Substitutions in a minibinder against tetratricopeptide repeat protein 33

The target was tetratricopeptide repeat protein 33 from a flowering plant (Mesangiospermae), or possibly one domain of it: MLLGSGEEQHRDALGAQSEPSDSEEDALKLFNSFQSQGTKLAEDGKYREALGKWESALMLMPKSAVLHEQKAQVLIEIGDAWNAIKAATRATELEPSWAEAWVTLGRAQLNFGEPDSAVQSFDKALAIKPDSEEARSDRHTAMNLVKRRKQLHSSGLSPTRNRYAVGDGT

The starting design was a minibinder of 84 residues: MSVFTEEELEEFMDEYFEIIEDEDLTPDERKAALMRIIRRLYGNPDADQQQYIEEILGSMSPEQLAEKVLEIINGLIAHVRRRR

The predicted pose of the binder on its target:
Amino acid sequence: MLLGSGEEQHRDALGAQSEPSDSEEDALKLFNSFQSQGTKLAEDGKYREALGKWESALMLMPKSAVLHEQKAQVLIEIGDAWNAIKAATRATELEPSWAEAWVTLGRAQLNFGEPDSAVQSFDKALAIKPDSEEARSDRHTAMNLVKRRKQLHSSGLSPTRNRYAVGDGT
Amino acid sequence: MSVFTEEELEEFMDEYFEIIEDEDLTPDERKAALMRIIRRLYGNPDADQQQYIEEILGSMSPEQLAEKVLEIINGLIAHVRRRR
């Protein structure tokens, strides 16, 4: 064929006709339907059902950074920080310039008890969006937890009587 | 459906400090008590997470595990407070 053999993805010869086939249009419609159903379920608090719909959508389009990030947010809400880190990481790999995906990753890392990693994720979000109030606030929270760990190392097994690092960091 | 309320997380924090402040616990007993808290905080882990719990967390010193538990509880409290 005359369309530049050897390329991963061929350009159309005329550069004008990349209309999806009927089966591709059906898959896109089904993807959008599952995505919308998952969003509605999550808004209704039906988180495990929402995850099921988004998994169906991801079977059709596994490289949707948006869906991976939506999964991560819901996984955080149901207390599954382990899988939230996996999903948010995938979102940042697919879209490394997406500040909100880095915030979601940092929040999952906080819930998992990894505040050093969370600071790094929030710093990436701030590098992309320096004005992000949520990334700045979350970074402050994560930094307070890192500082509390360093204080515990200095005092051995007798930590301070301050039970909540979050409340001290106003 | 959030897994824990702020009140439940405060109960985890009280349990944590009871373990940390109990001078009669041996290091092994302290580690076992902290691991029980972690398993309750993680809920129903899949196979990969269970392997992480047993191999990575299970190899931590009691001091490292105490830091991990405190960081998890405080991270969860921060999450719940963002939702309020």

The site was mostly helical, with a loop at target Gly113 and Glu114 following Asn111 and Phe112. The binder's fourth helix lay along this stretch and also reached target Leu145, Arg149 and His153. Its third helix met target Trp82 and Lys86, while its first helix lay against target Pro159, Arg163 and Tyr164. Nothing was measured: all structures and effects on binding were computed predictions.

The first mutant, Met1Ser/Glu63His/Lys68Tyr, was predicted to bind far more weakly than the starting design. Binder Met1 had only grazed the target, and Glu63 had made no lasting contact. Binder Lys68, in the fourth helix, had formed a hydrogen bond to the backbone of target Phe112 and a salt bridge with target Glu114. The mutant could not be placed reliably on the target. A bulky ring may fit poorly beside that loop, but with three simultaneous substitutions, none could be singled out.

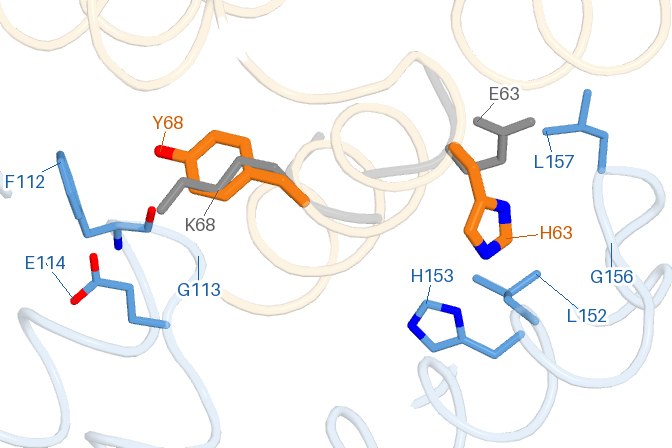
Lys68Tyr and Glu63His are laid onto the earlier pose near target Phe112, Glu114 and His153, with old side chains gray, new ones orange and target residues blue. In every panel, a dashed line is a polar contact in that particular model; some don't hold up in repeat predictions, and the text doesn't count them.

Asp48Asn, in the third helix, lowered predicted binding sharply. The aspartate had formed a salt bridge with target Lys86, whereas the asparagine held no steady contact. Binder Gln49 gained a hydrogen bond to target Asp80, but binder Tyr42, Ile72 and His79 lost contacts along target Asn111 to Gly113. Because asparagine is nearly the same size as aspartate but neutral, the charge was probably what mattered.

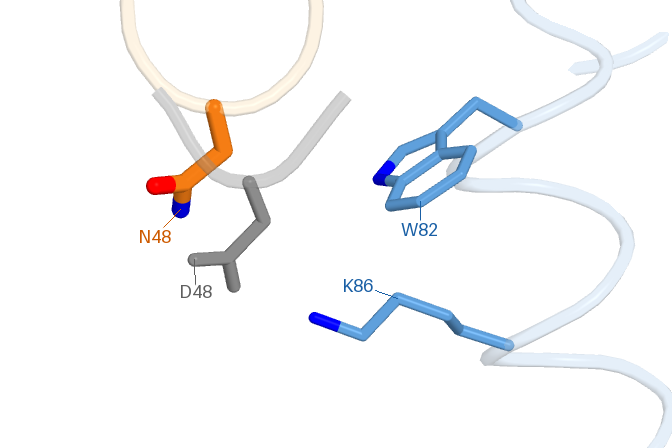
Asp48Asn is shown with target Trp82 and Lys86.

Ile72Tyr, in the fourth helix, was expected to make the design a much poorer binder. The isoleucine had rested against target Gly113, and with tyrosine no dependable bound arrangement emerged. Glycine has no side chain and lets a partner approach its backbone closely, so there may have been too little room for an aromatic ring.

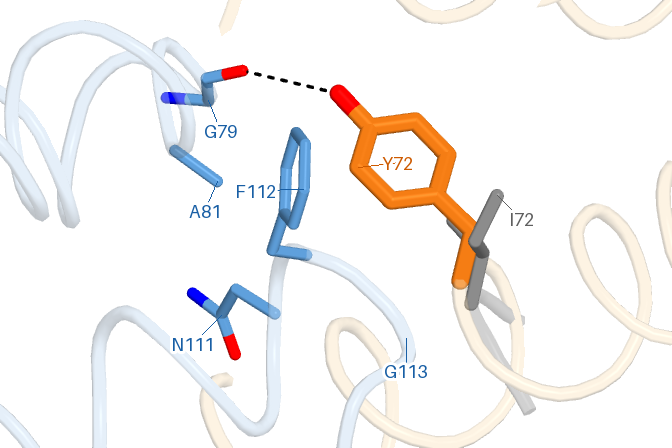
Ile72Tyr is shown with target Gly79, Ala81, Asn111, Phe112 and Gly113.

Compared with the starting design, Leu76Gln gave stronger predicted binding and became the best design so far. Both side chains at this fourth-helix position lay against target Asn111, and the only contact change was that binder Glu67 stopped packing against target His153. The contacts did not explain the gain, although a polar side chain is plausibly a better neighbor than leucine for the amide of an asparagine.

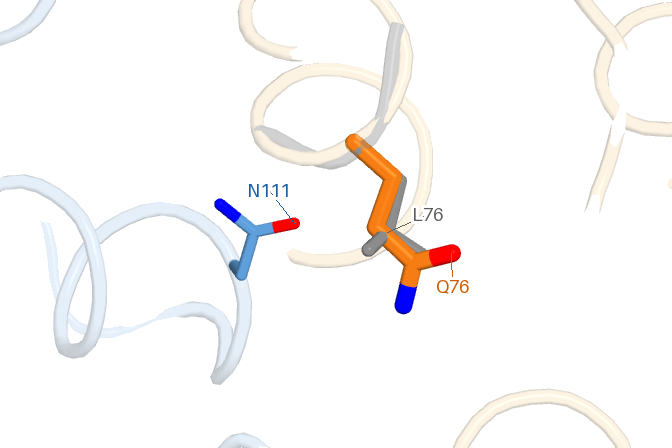
Leu76Gln is shown with target Asn111.

On that background, Asp22Glu kept modelled binding steady and was not retained. Neither acid at this binder loop position engaged the target, although binder Glu67 regained its packing against target His153. Lengthening a side chain by one carbon away from the interface, with the charge preserved, presumably changed little.

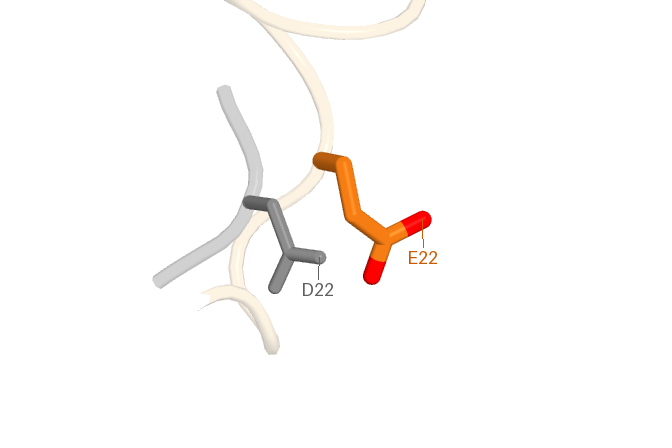
Asp22Glu is shown with no target residue close enough to draw.

Glu71Asp rendered the binder more potent in the prediction, and it was carried forward with Gln76. In the fourth helix, the glutamate had packed against target Gly113, Pro115 and Arg149 and formed a salt bridge with that arginine. The aspartate kept the bridge and the glycine and proline contacts, giving up only the packing against the arginine. A shorter acid has less freedom to lose on binding, which may have made the same charge pair cheaper to form.

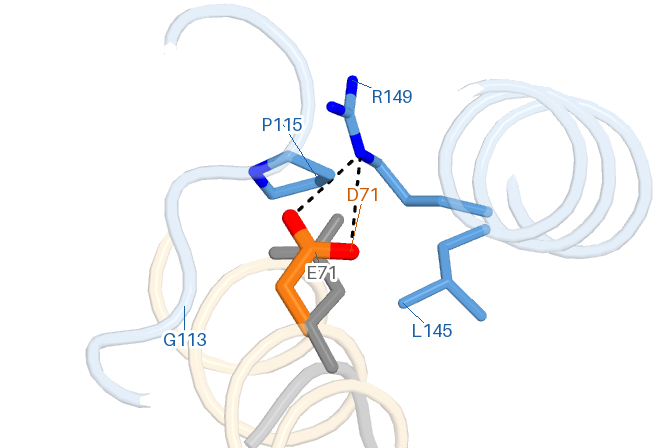
Glu71Asp is shown with target Gly113, Pro115, Leu145 and Arg149.

Against the best design so far, Glu23Phe was computed to be about equivalent, and it was set aside. Neither glutamate nor phenylalanine in this binder loop made a stable contact with the target. A hydrophobic ring generally helps when it can be buried, and this one apparently found no partner.

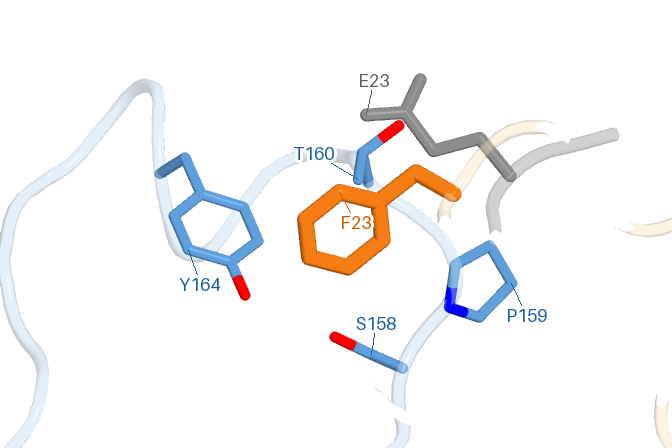
Glu23Phe is shown with target Ser158, Pro159, Thr160 and Tyr164.

Next, Ser2Asn lowered predicted binding and was dropped. Near the binder's amino terminus, the serine had brushed target Ile78, and the asparagine brushed target Gly79 instead. Elsewhere, binder Tyr42 lost both its hydrogen bond and its packing with target Phe112, binder Asp48 came away from target Trp82, and binder Gln49 gained a hydrogen bond to target Asp80. The cost may have come from these wider changes, since the local contacts were so faint.

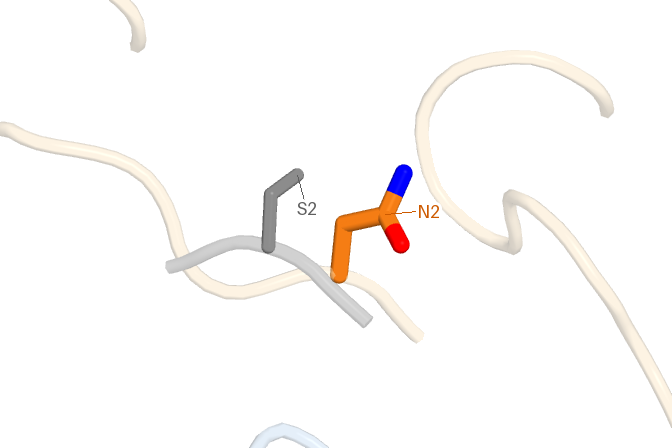
Ser2Asn is shown with the old binder laid onto the new pose and no target residue near enough to draw.

Tyr52Leu/Glu63Arg/Gln76Leu was predicted to leave the binder far less potent than the best design so far. Binder Tyr52, in the third helix, had lain against the rings of target Trp82 and Phe112, while binder Glu63 had no regular partner. Binder Gln76 by this stage both touched target Asn111 and hydrogen-bonded to its backbone. The mutant had no trustworthy placement. Restoring leucine undid an earlier gain, and removing the tyrosine ring may have added to the damage, but the contributions could not be separated.

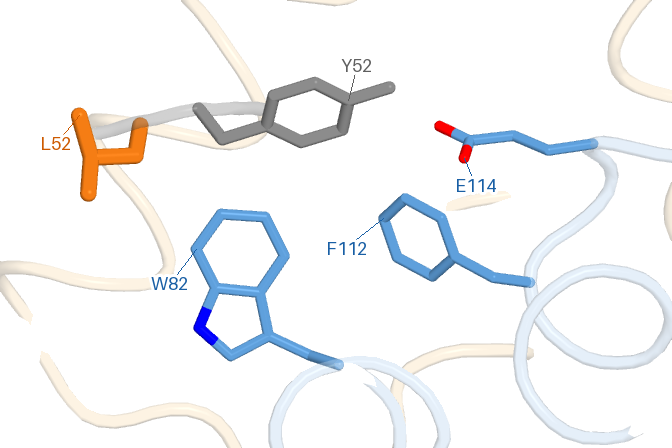
Tyr52Leu is laid onto the earlier pose beside target Trp82, Phe112 and Glu114.

Ile20Phe, in the first helix, roughly matched the best design so far in computed binding and was not kept. The isoleucine had no persistent target contact in that design, whereas the phenylalanine reached target Pro159. Aromatic rings often sit well against proline, but this added contact brought no evident benefit.

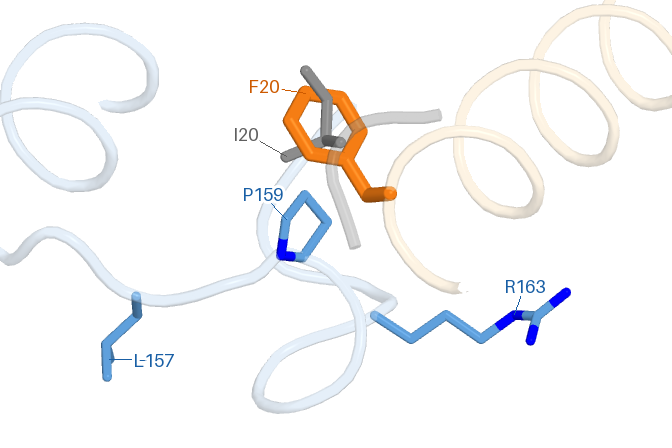
Ile20Phe is shown with target Leu157, Pro159 and Arg163.

Met1Asn/Tyr16Leu/Leu70Phe raised predicted binding, and all three substitutions joined Asp71 and Gln76 in the best design so far. Binder Met1 had skimmed target Arg48 and Ile78, whereas Asn1 made a backbone-to-backbone hydrogen bond with that isoleucine. Position 16 in the first helix had no steady target contact before or after. In the fourth helix, Leu70 had touched only target Leu152, while Phe70 also spread onto target Arg148 and Arg149.

The long carbon stems of arginines can offer a good surface for a ring, so broader packing was a plausible contributor. The first helix also gained contacts, with binder Glu10 against target Tyr164, binder Met13 against target Arg163, and binder Asp14 in a salt bridge with the same arginine. No mutant isolated any one of the substitutions, so the credit belonged to the set.

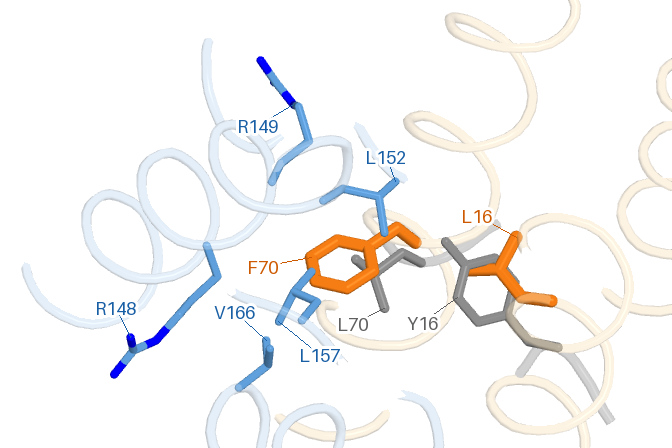
Leu70Phe and Tyr16Leu are shown with target Arg148, Arg149, Leu152, Leu157 and Val166.

Lys68Val was expected to leave the binder about equally potent, and the lysine stayed. It had hydrogen-bonded to the backbones of target Phe112 and Gly113 and paired with target Glu114. Valine made no steady contact, the binder shifted its position, and the newly gained contacts of binder Glu10, Met13 and Asp14 disappeared. The contacts did not explain why this cost so little, but the result suggested that the lysine was dispensable in this design.

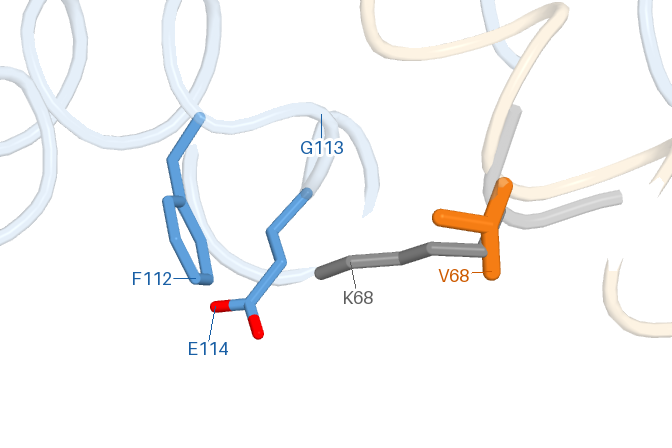
Lys68Val is shown with target Phe112, Gly113 and Glu114.

Relative to the best design so far, Gly75Ala was far weaker in modelled binding. This fourth-helix glycine had lightly touched target Leu110, Asn111 and Leu145, and the alanine pressed against Leu110. Binder Ile20 and Ile72 gained packing against target Leu157 and Phe112, respectively, but binder Glu63 lost its hold on target His153, and binder Lys68 lost its hydrogen bond to target Gly113. Even one methyl group may have been enough to wedge the helix out of its close fit.

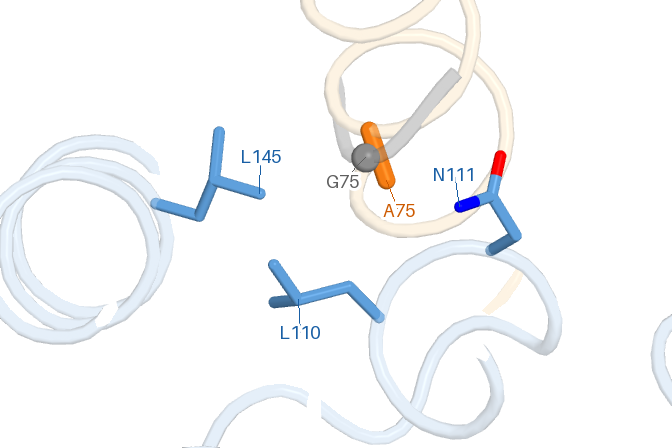
Gly75Ala is shown with target Leu110, Asn111 and Leu145.

With Gln76Arg, predicted binding held level, so the glutamine remained. Arginine reproduced both the packing against target Asn111 and the hydrogen bond to its backbone. Taken with the leucine comparison, this suggested that the position favored a long polar side chain able to donate a hydrogen bond, whether charged or neutral.

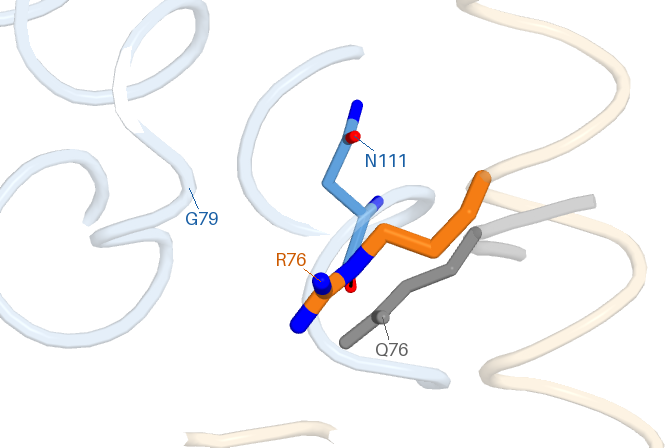
Gln76Arg is shown with target Gly79 and Asn111.

Glu63Thr, in the fourth helix, was predicted to leave binding about as strong as before and was not adopted. The glutamate had packed against target His153 and made a backbone hydrogen bond to it. Threonine kept only the packing, and binder Arg81 lost a hydrogen bond to the backbone of target Gly167. Neither bond appeared essential.

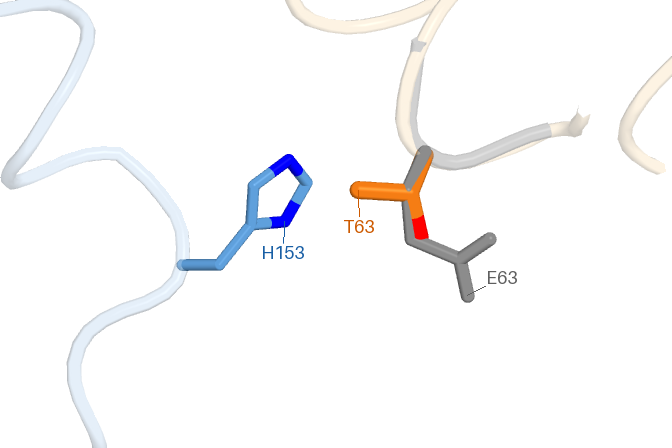
Glu63Thr is shown with target His153.

The best design overall was therefore Met1Asn/Tyr16Leu/Leu70Phe/Glu71Asp/Leu76Gln, which had a confidently modelled interface and was predicted to bind far better than the starting design. Its sequence was: NSVFTEEELEEFMDELFEIIEDEDLTPDERKAALMRIIRRLYGNPDADQQQYIEEILGSMSPEQLAEKVFDIINGQIAHVRRRR

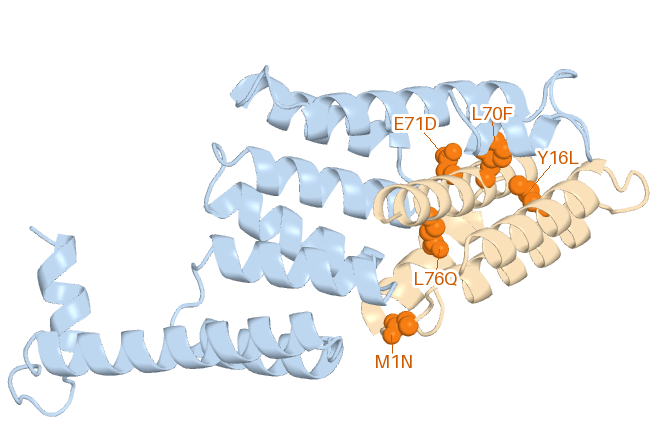
The whole final complex is shown with the target pale blue, the binder pale orange and the side chains that differ from the start as orange spheres.

Overall, the predictions favored a binder whose fourth helix fitted closely against target Leu110 to Pro115. On the binder, that meant glycine at 75, isoleucine rather than tyrosine at 72, a short acid at 71 to pair with target Arg149, and a polar donor such as glutamine or arginine at 76 beside target Asn111. In the third helix, they favored a negative charge at 48 facing target Lys86. Aromatic rings at binder 52, against target Trp82 and Phe112, and at binder 70, against target Arg148, Arg149 and Leu152, also belonged to the preferred design, though their support came only from combined substitutions.

The changes to avoid, according to the predictions, were added bulk at binder 72 or 75, loss of the charge at 48 and, less severely, asparagine at 2. Binder positions 20, 22, 23, 63 and 68 tolerated the single substitutions tried without improving, so close fit and well-matched polar partners appeared to matter more than simply adding contacts.